User: The target is endoribonuclease YbeY from Neorickettsia sennetsu: MLEIRITDPRWTKKLKNLDALLQKALECCLEGKKAEFSVVLTDDEFIRTLNKSYRGRDTPTNVLSFNYTNEQIGIGIIGEVILSFDRLVIEALENEIKFEDHLLHMFIHGVLHVLGYDHSSDRETLAMEKKEEEILKKLALLG

The starting nanobody, numbered sequentially, is: DVQLVESGGGLVQPGGSLRLSCAASESISDNLGIAWYRQGPGEQRELVAVIRILGSIKYADSVKGRFTISRDNAKNMVYLLMSNLRPEDTAVYYCNRAIDNPWGQGTQVTVSS

Modelled complex:
């Protein structure tokens, strides 16, 4: 289950099927696990204030994620992913990729963090990237 | 880091009510997430209730309809109103935010006849 909160109208102007797209992406990440997620589709200004308050960095970032369940395994997860429109548009342009594909990748990345993946080591980074790739491939087949 | 101090715990009979308070060292209102957790004897710490980014609220299934989380922005306080308390609600209760914030000492709630 995904609750979608949009604080910047540029999101719906850029992509018309945001709800369906993100619901499918979450389902692929969860693989049947019980979870309640929220996604906040916002801008650089809002995410900068969160990044400063939570991580001590007064700068925008592309994605932030929050796990409110505190390492409870096998119990319903309550998670939240925050995405910056400005960062995603700039990054998609810089890397010559479609906005939709970059959005999906960043959203999946945020969800996997809530689900317990980490990238603090080379081994963990590789495992997380492989999982992200598997999920993106699965989404493409469903499409 | 935001310092969070829990208070309001105590001994209460089954069916009773209690209000816990969480005082923050700086503003935690508006757009920030904050939650109550509890840890019973020999148990892992578990989520009880959360106010998420932009204010939406979720409860653990075990407390839905009995507990209410709320925020008072003017006082930098978060509350947990607990009603119809049961012996299984016995725990140390903590408030915290979702990311890498130190845990406080908590406040003990004991539900016993």
């Amino acid at each position: 289950m995904l609750e979608i909160r949009i604080t910047d109208p540029r999101w719906t102007k850029k992509l018309k099927n945001l709800d369906a797209l993100l619901q499918k992406a979450l389902e692929c990440c969860l693989e049947g696990k019980k979870a309640e997620f929220s996604v906040v589709l916002t801008d650089d200004e809002f995410i900068r204030t969160l990044n400063k308050s939570y991580r001590g960095r007064d700068t925008p970032t592309n994605v932030l994620s929050f796990n409110y369940t505190n390492e409870q395994i096998g119990i319903g997860i309550i998670g939240e992913v925050i995405l910056s429109f400005d960062r995603l548009v700039i990054e998609a342009l810089e890397n010559e990729i479609k906005f939709e594909d970059h959005l999906l990748h960043m959203f999946i990345h945020g969800v996997l963090h809530v689900l317990g993946y980490d990238h603090s080591s080379d081994r963990e980074t590789l495992a997380m990237e492989k999982k992200e790739e598997e999920i993106l491939k699965k989404l493409a087949l469903l499409g | 880091d935001v310092q969070l101090v829990e208070s309001g715990g105590g001994l209460v009979q089954p069916g009773g009510s209690l209000r816990l308070s969480c005082a923050a060292s700086e503003s935690i209102s508006d757009n920030l997430g904050i939650a109550w957790y509890r840890q019973g004897p020999g148990e892992q710490r578990e989520l009880v209730a959360v106010i998420r980014i932009l204010g939406s609220i979720k409860y653990a299934d075990s407390v839905k309809g009995r507990f209410t989380i709320s925020r008072d922005n003017a006082k930098n306080m978060v509350y947990l109103l607990m009603s119809n308390l049961r012996p299984e609600d016995t725990a140390v209760y903590y408030c915290n935010r979702a990311i890498d914030n130190p845990w406080g000492q908590g406040t003990q709630v004991t539900v016993s006849s």

Reply: Every structure and outcome here is a prediction, with no binding measurements behind it.

User: What do Lys58Arg in the binder's CDR2 and Ile99Tyr in CDR3 do?

Reply: They are predicted to improve binding, making this mutant the best design so far. Arg58 keeps the salt bridge to target Glu36 and adds Glu3. Ile99 meets only target Phe66, whereas the broader tyrosine also reaches Tyr54 and Arg55. Either substitution could be responsible.

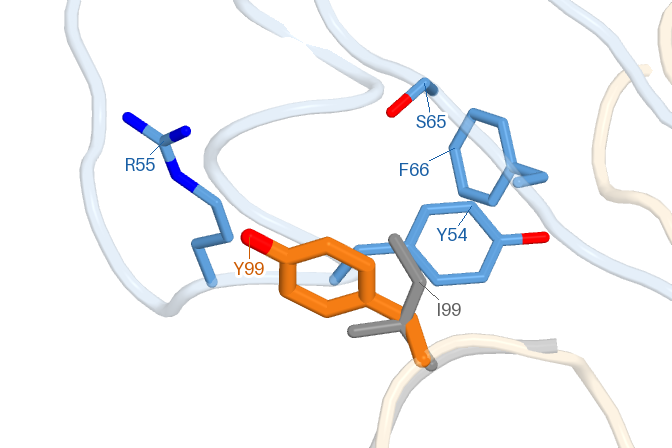
Ile99Tyr near Tyr54, Arg55 and Phe66, with the old side chain gray, the new orange and target residues blue. Each close-up shows one of several predicted models, with close polar atoms joined by dashes; the text goes by what most predictions agree on, which may be fewer bonds.

User: Building on that, what about Ile34Leu and Arg58Lys?

Reply: Predicted binding is essentially unchanged, so neither is kept. Neither residue at CDR1 position 34 touches the target steadily. Lys58 bridges to target Glu36 but loses Glu3, hinting that Tyr99 matters more to the earlier gain.

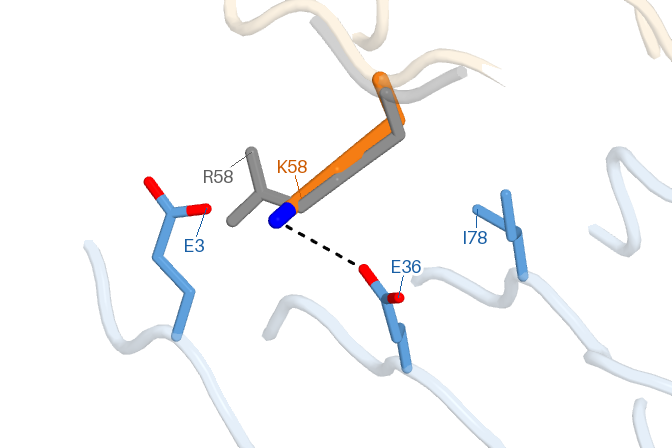
Arg58Lys near target Glu3 and Glu36.

User: And Arg52Ser with Ala98Ser?

Reply: This mutant is predicted to impair binding and is dropped. In CDR2, Arg52 pairs with target Glu3 and lies against Ser38, Tyr68 and Glu80, which short serine hardly reaches. In CDR3, Ser98 loses alanine's snug contact with target Phe66 and Tyr68, and the pose shifts.

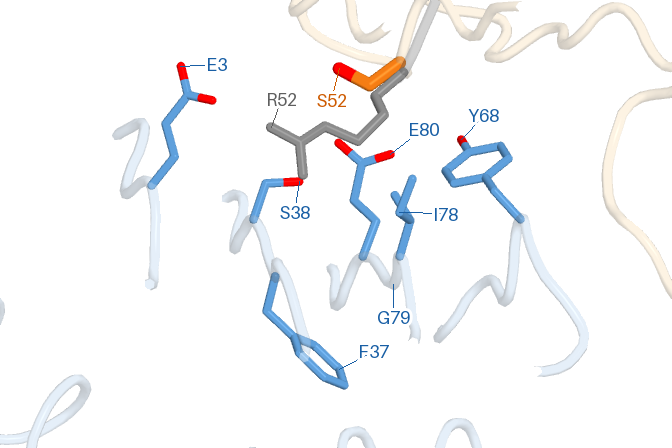
Arg52Ser near target Glu3, Tyr68 and Glu80.

User: How do Gly33Lys and Arg97Pro fare?

Reply: They are predicted to impair binding sharply. Lys33 in CDR1 gains a salt bridge to target Glu71, but Pro97 in CDR3 loses arginine's hydrogen bonds to target Ser53. The binder shifts, and its framework Tyr37 loses a hydrogen bond to the target's Tyr68 backbone.

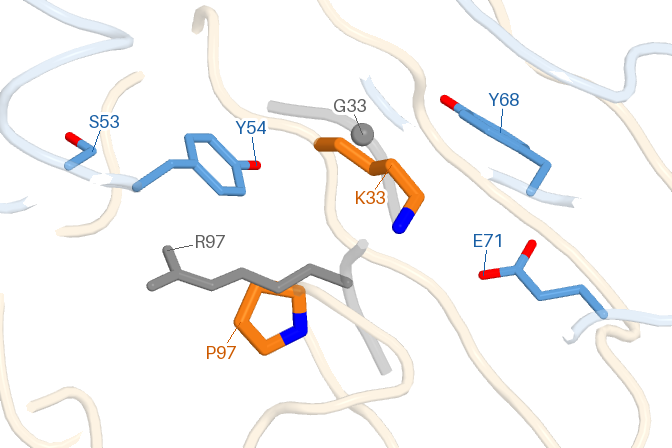
Gly33Lys and Arg97Pro near target Ser53, Tyr54 and Glu71.

User: What about Asn31Trp, Ser56His and Tyr99His?

Reply: Together they are predicted to impair binding greatly. Trp31 in CDR1 extends from target Phe46 to Thr49 and Leu50, and His56 in CDR2 hydrogen-bonds to target Glu3. However, His99 leaves target Tyr54, Arg55 and Phe66 for Asn67, Thr69 and Asn70, while binder Leu47 loses Tyr68 and Ile78.

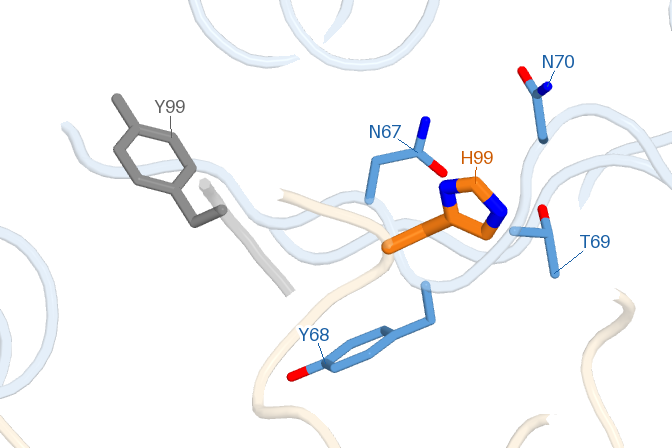
Tyr99His near target Asn67, Thr69 and Asn70, with the old binder overlaid on the new pose.

User: What happens with Leu32Met and Ser56Tyr?

Reply: The pair is predicted to impair binding. Leu32 in CDR1 rests against Tyr54 on the target's helix, which flexible methionine only grazes. Tyr56 reaches target Arg5, but binder Leu54 loses its backbone hydrogen bond to that residue.

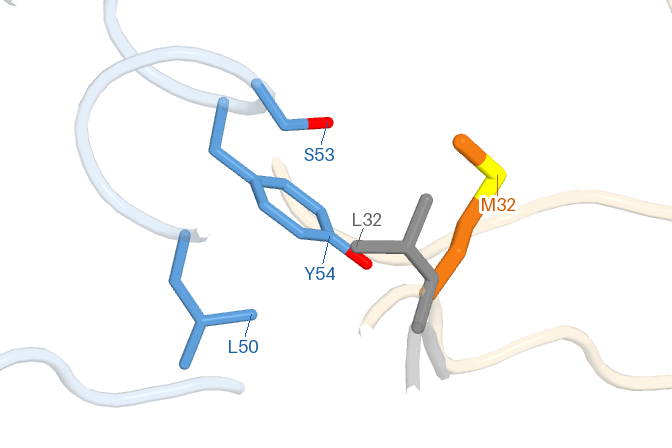
Leu32Met near target Ser53 and Tyr54.

User: And Leu32Lys with Gly33Trp?

Reply: These too are predicted to impair binding. Lys32 still meets target Tyr54, while Trp33 adds contact with target Tyr54, Phe66 and Tyr68. Its bulk may displace neighbors, since binder Arg97 loses its hydrogen bond to the target's Ser53 backbone.

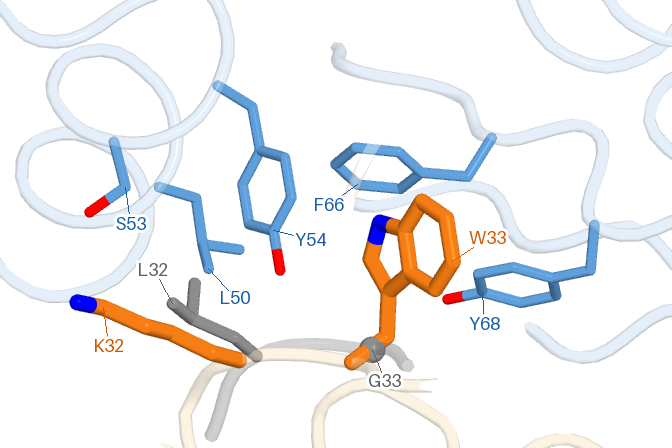
Gly33Trp and Leu32Lys near target Tyr54, Phe66 and Tyr68.

User: What do Leu54Lys, Ser56Phe and Arg58Ile do to CDR2?

Reply: They are predicted to impair binding severely, and no reliable pose emerges, so the explanation is tentative. Lysine would put positive charge where leucine meets target Arg5, Val40 and Phe46. Phe56 adds bulk, and Ile58 cannot form arginine's salt bridges.

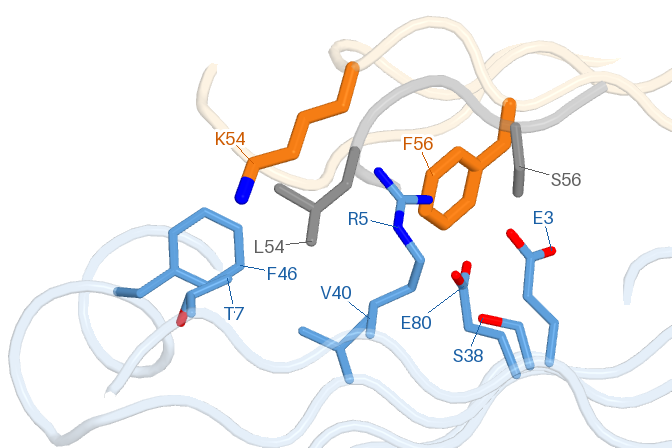
Leu54Lys and Ser56Phe, overlaid on the earlier pose near target Arg5, Val40 and Phe46.

User: What about Leu54Met and Tyr99Phe?

Reply: Though conservative, they are predicted to impair binding. Met54 retains target Arg5, Val40 and Phe46 but loses the backbone hydrogen bond to Arg5. Phe99 keeps tyrosine's partners, so the contacts only partly explain the decline.

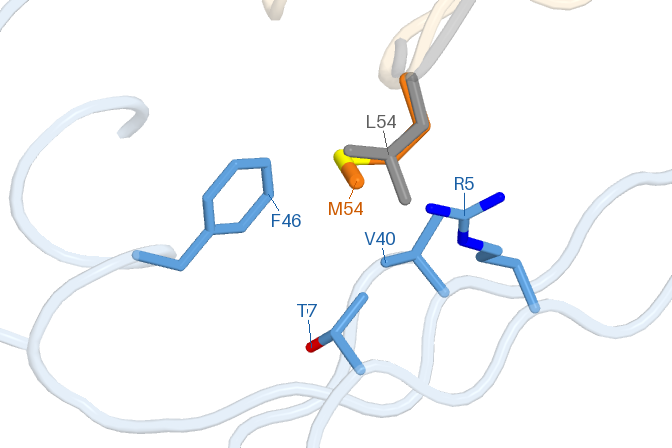
Leu54Met near target Arg5, Val40 and Phe46.

User: And Gly33Glu with Leu54Glu?

Reply: This combination is predicted to impair binding heavily. Glu33 keeps the backbone hydrogen bond to target Tyr54 and adds contact with Tyr68. Glu54 loses target Phe46 and approaches the acidic Glu3 and Glu80, probably trading hydrophobic contact for repulsion.

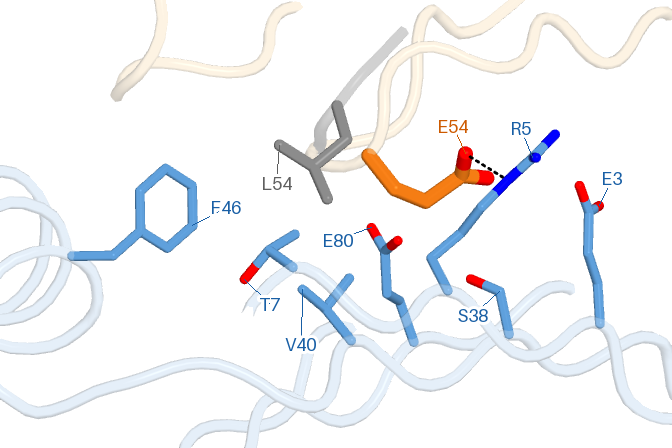
Leu54Glu near target Glu3, Phe46 and Glu80.

User: How does Arg52Met with Arg58Lys compare?

Reply: Predicted binding stays level, so the first mutant remains the best design so far. Met52 loses the salt bridge to target Glu3 but still lies against Tyr68 and Glu80, while Lys58 pairs with target Glu3 and Glu36. Given the serine mutant, length may matter more than charge at 52.

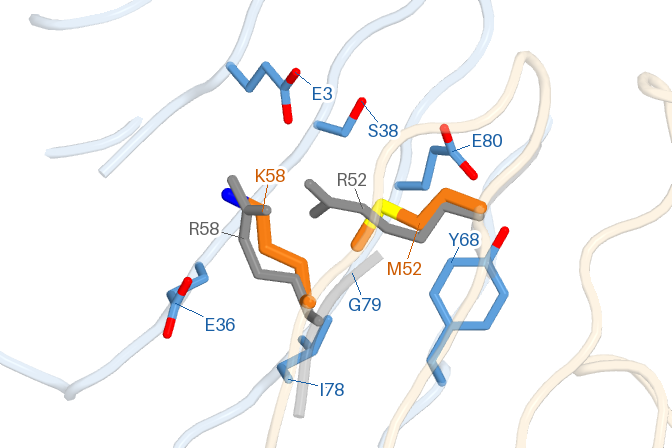
Arg52Met and Arg58Lys near target Glu3, Glu36, Tyr68 and Glu80.

User: What about Leu32Pro, Ser56Val and Arg97Val?

Reply: The trio is predicted to impair binding. Pro32 scarcely reaches target Tyr54, and Val97 keeps that contact but loses the hydrogen bonds to target Ser53. Val56 settles against target Glu3, which loses its salt bridge to binder Arg52.

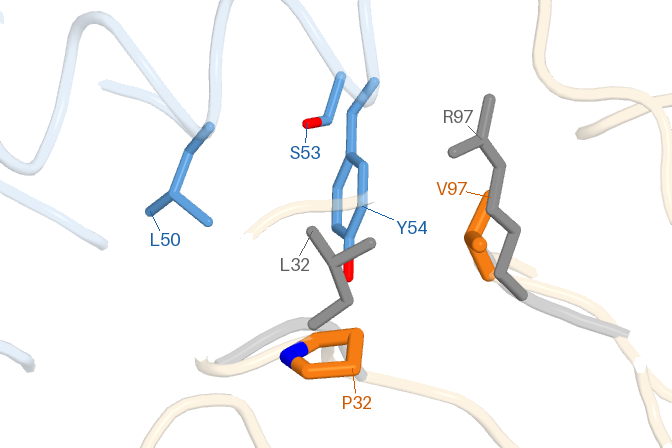
Arg97Val and Leu32Pro near target Ser53 and Tyr54.

User: And Asn31Trp with Ala98Tyr?

Reply: They are predicted to impair binding drastically, leaving the pose uncertain. Tyrosine may not fit where alanine nestles against target Phe66 and Tyr68. Trp31, replacing a contact with target Phe46, is also suspect, as both mutants carrying it fare badly.

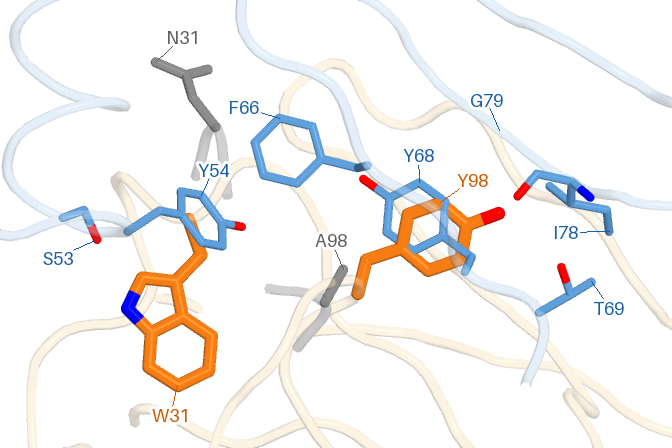
Ala98Tyr and Asn31Trp, overlaid on the earlier pose near target Tyr54, Phe66 and Tyr68.

User: What do Gly33Met and Ala98Phe do?

Reply: This mutant is predicted to impair binding. Met33 adds contact with target Tyr54 and Tyr68, but Phe98 leaves target Phe66 and Tyr68 for Ser53 and Tyr54. Binder Arg97 loses its hydrogen bonds to Ser53, suggesting crowding.

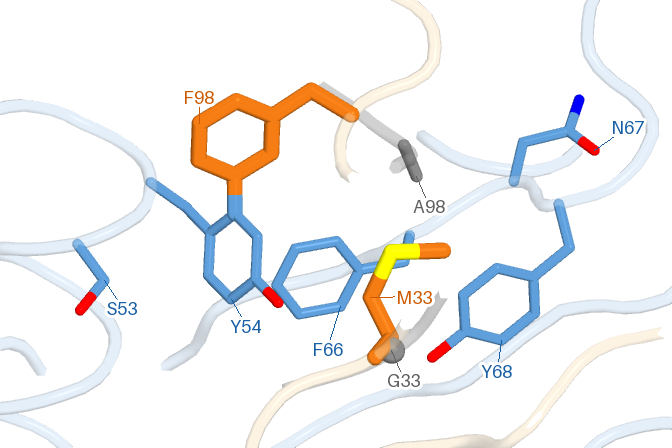
Ala98Phe and Gly33Met near target Ser53, Tyr54 and Tyr68.

User: What about Arg58Tyr and Arg97Pro?

Reply: They are predicted to improve binding, and both join the best design so far. Tyr58 exchanges salt bridges for hydrophobic contact with target Ile78. Pro97 keeps target Tyr54 but releases Ser53, which now hydrogen-bonds to the backbone of binder Ser29, while binder Leu32 moves onto target Leu50. Proline is thus tolerable here, pointing to Lys33, or that pairing, in the earlier proline mutant's decline.

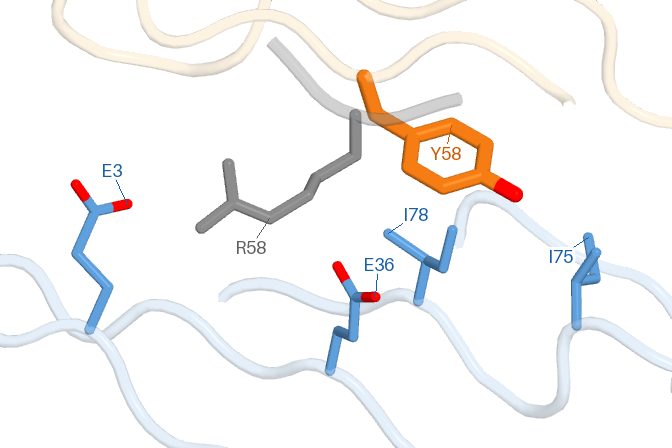
Arg58Tyr near target Glu36 and Ile78.

User: From there, what do Leu32His and Tyr99Ile do?

Reply: They are predicted to impair binding substantially and are discarded. His32 abandons leucine's hydrophobic partners, target Leu50 and Phe66, for Ser53 and Tyr54. Tyr99 now lies along target Thr69 and Asn70, with a backbone hydrogen bond to Asn67. Isoleucine loses these interactions, simply touching Asn67 and Tyr68.

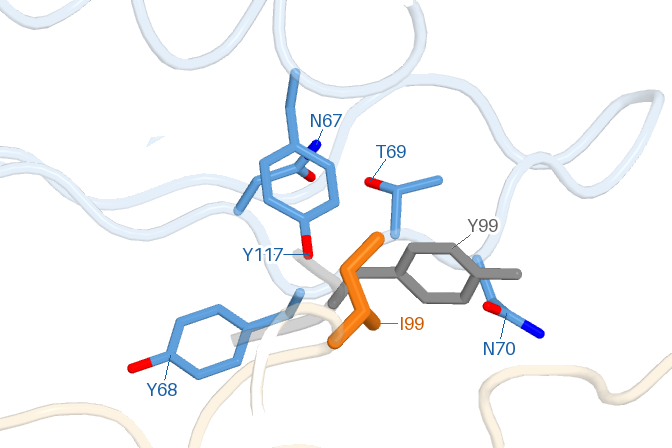
Tyr99Ile near target Asn67, Thr69 and Asn70.

User: And Val50Leu, Tyr58Arg and Pro97Thr?

Reply: This set is predicted to improve binding and is kept. In CDR2, Leu50 meets target Tyr68 as valine does, while Arg58 combines contact with target Ile78 and a salt bridge to Glu36. Thr97 only brushes target Tyr54, Phe66 and Tyr68, and binder Tyr99 gains Tyr68. No substitution can be credited alone.

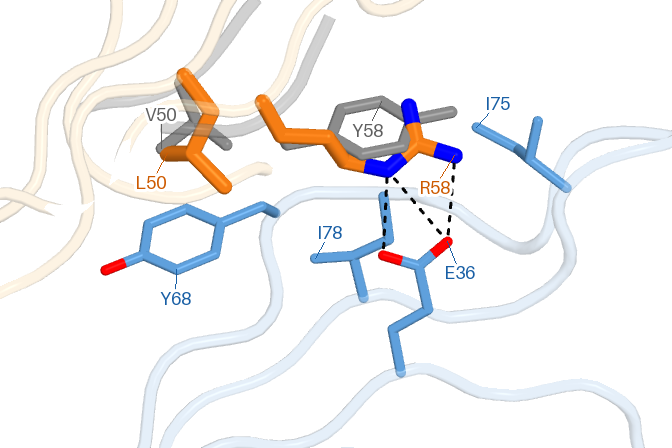
Tyr58Arg and Val50Leu near target Glu36, Tyr68 and Ile78.

User: Which design is best overall?

Reply: That last mutant, carrying Val50Leu, Lys58Arg, Arg97Thr and Ile99Tyr relative to the start, is predicted to improve binding greatly, with a confidently modelled interface. Its sequence is: DVQLVESGGGLVQPGGSLRLSCAASESISDNLGIAWYRQGPGEQRELVALIRILGSIRYADSVKGRFTISRDNAKNMVYLLMSNLRPEDTAVYYCNTAYDNPWGQGTQVTVSS

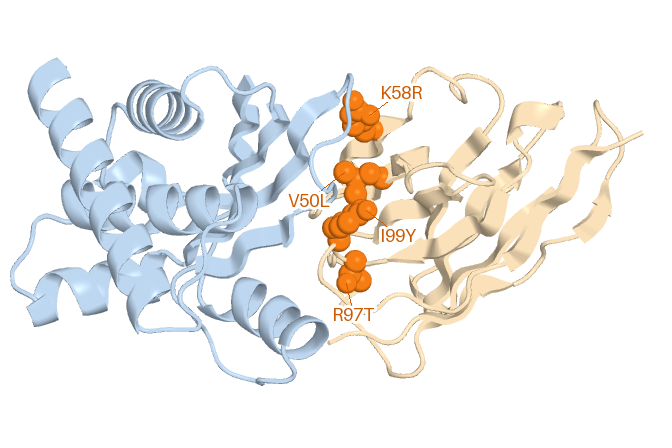
The final complex, with the target pale blue, the binder pale orange and changed side chains as orange spheres.

User: What does this target want from a binder?

Reply: The predictions favor hydrophobic side chains against its helix and neighboring strands: binder Leu32 on target Leu50 and Phe66, Ile53 on Phe46, Leu50, Phe66 and Ile82, and Leu54 on Val40 and Phe46. Along the target's Asn67 to Asn70 stretch, they favor tyrosine at binder position 99, supported by Tyr37, Leu47 and Leu50.

Binder position 52 suits a long side chain reaching target Glu80. At 58, arginine serves both target Glu36 and Ile78, though lysine and tyrosine are tolerated. Position 97 need not remain arginine.

The predictions disfavor enlarging binder Gly33 or Ala98, tryptophan at 31, replacing Leu32, and charge at 54. Because substitutions always come in groups, these preferences remain inferences.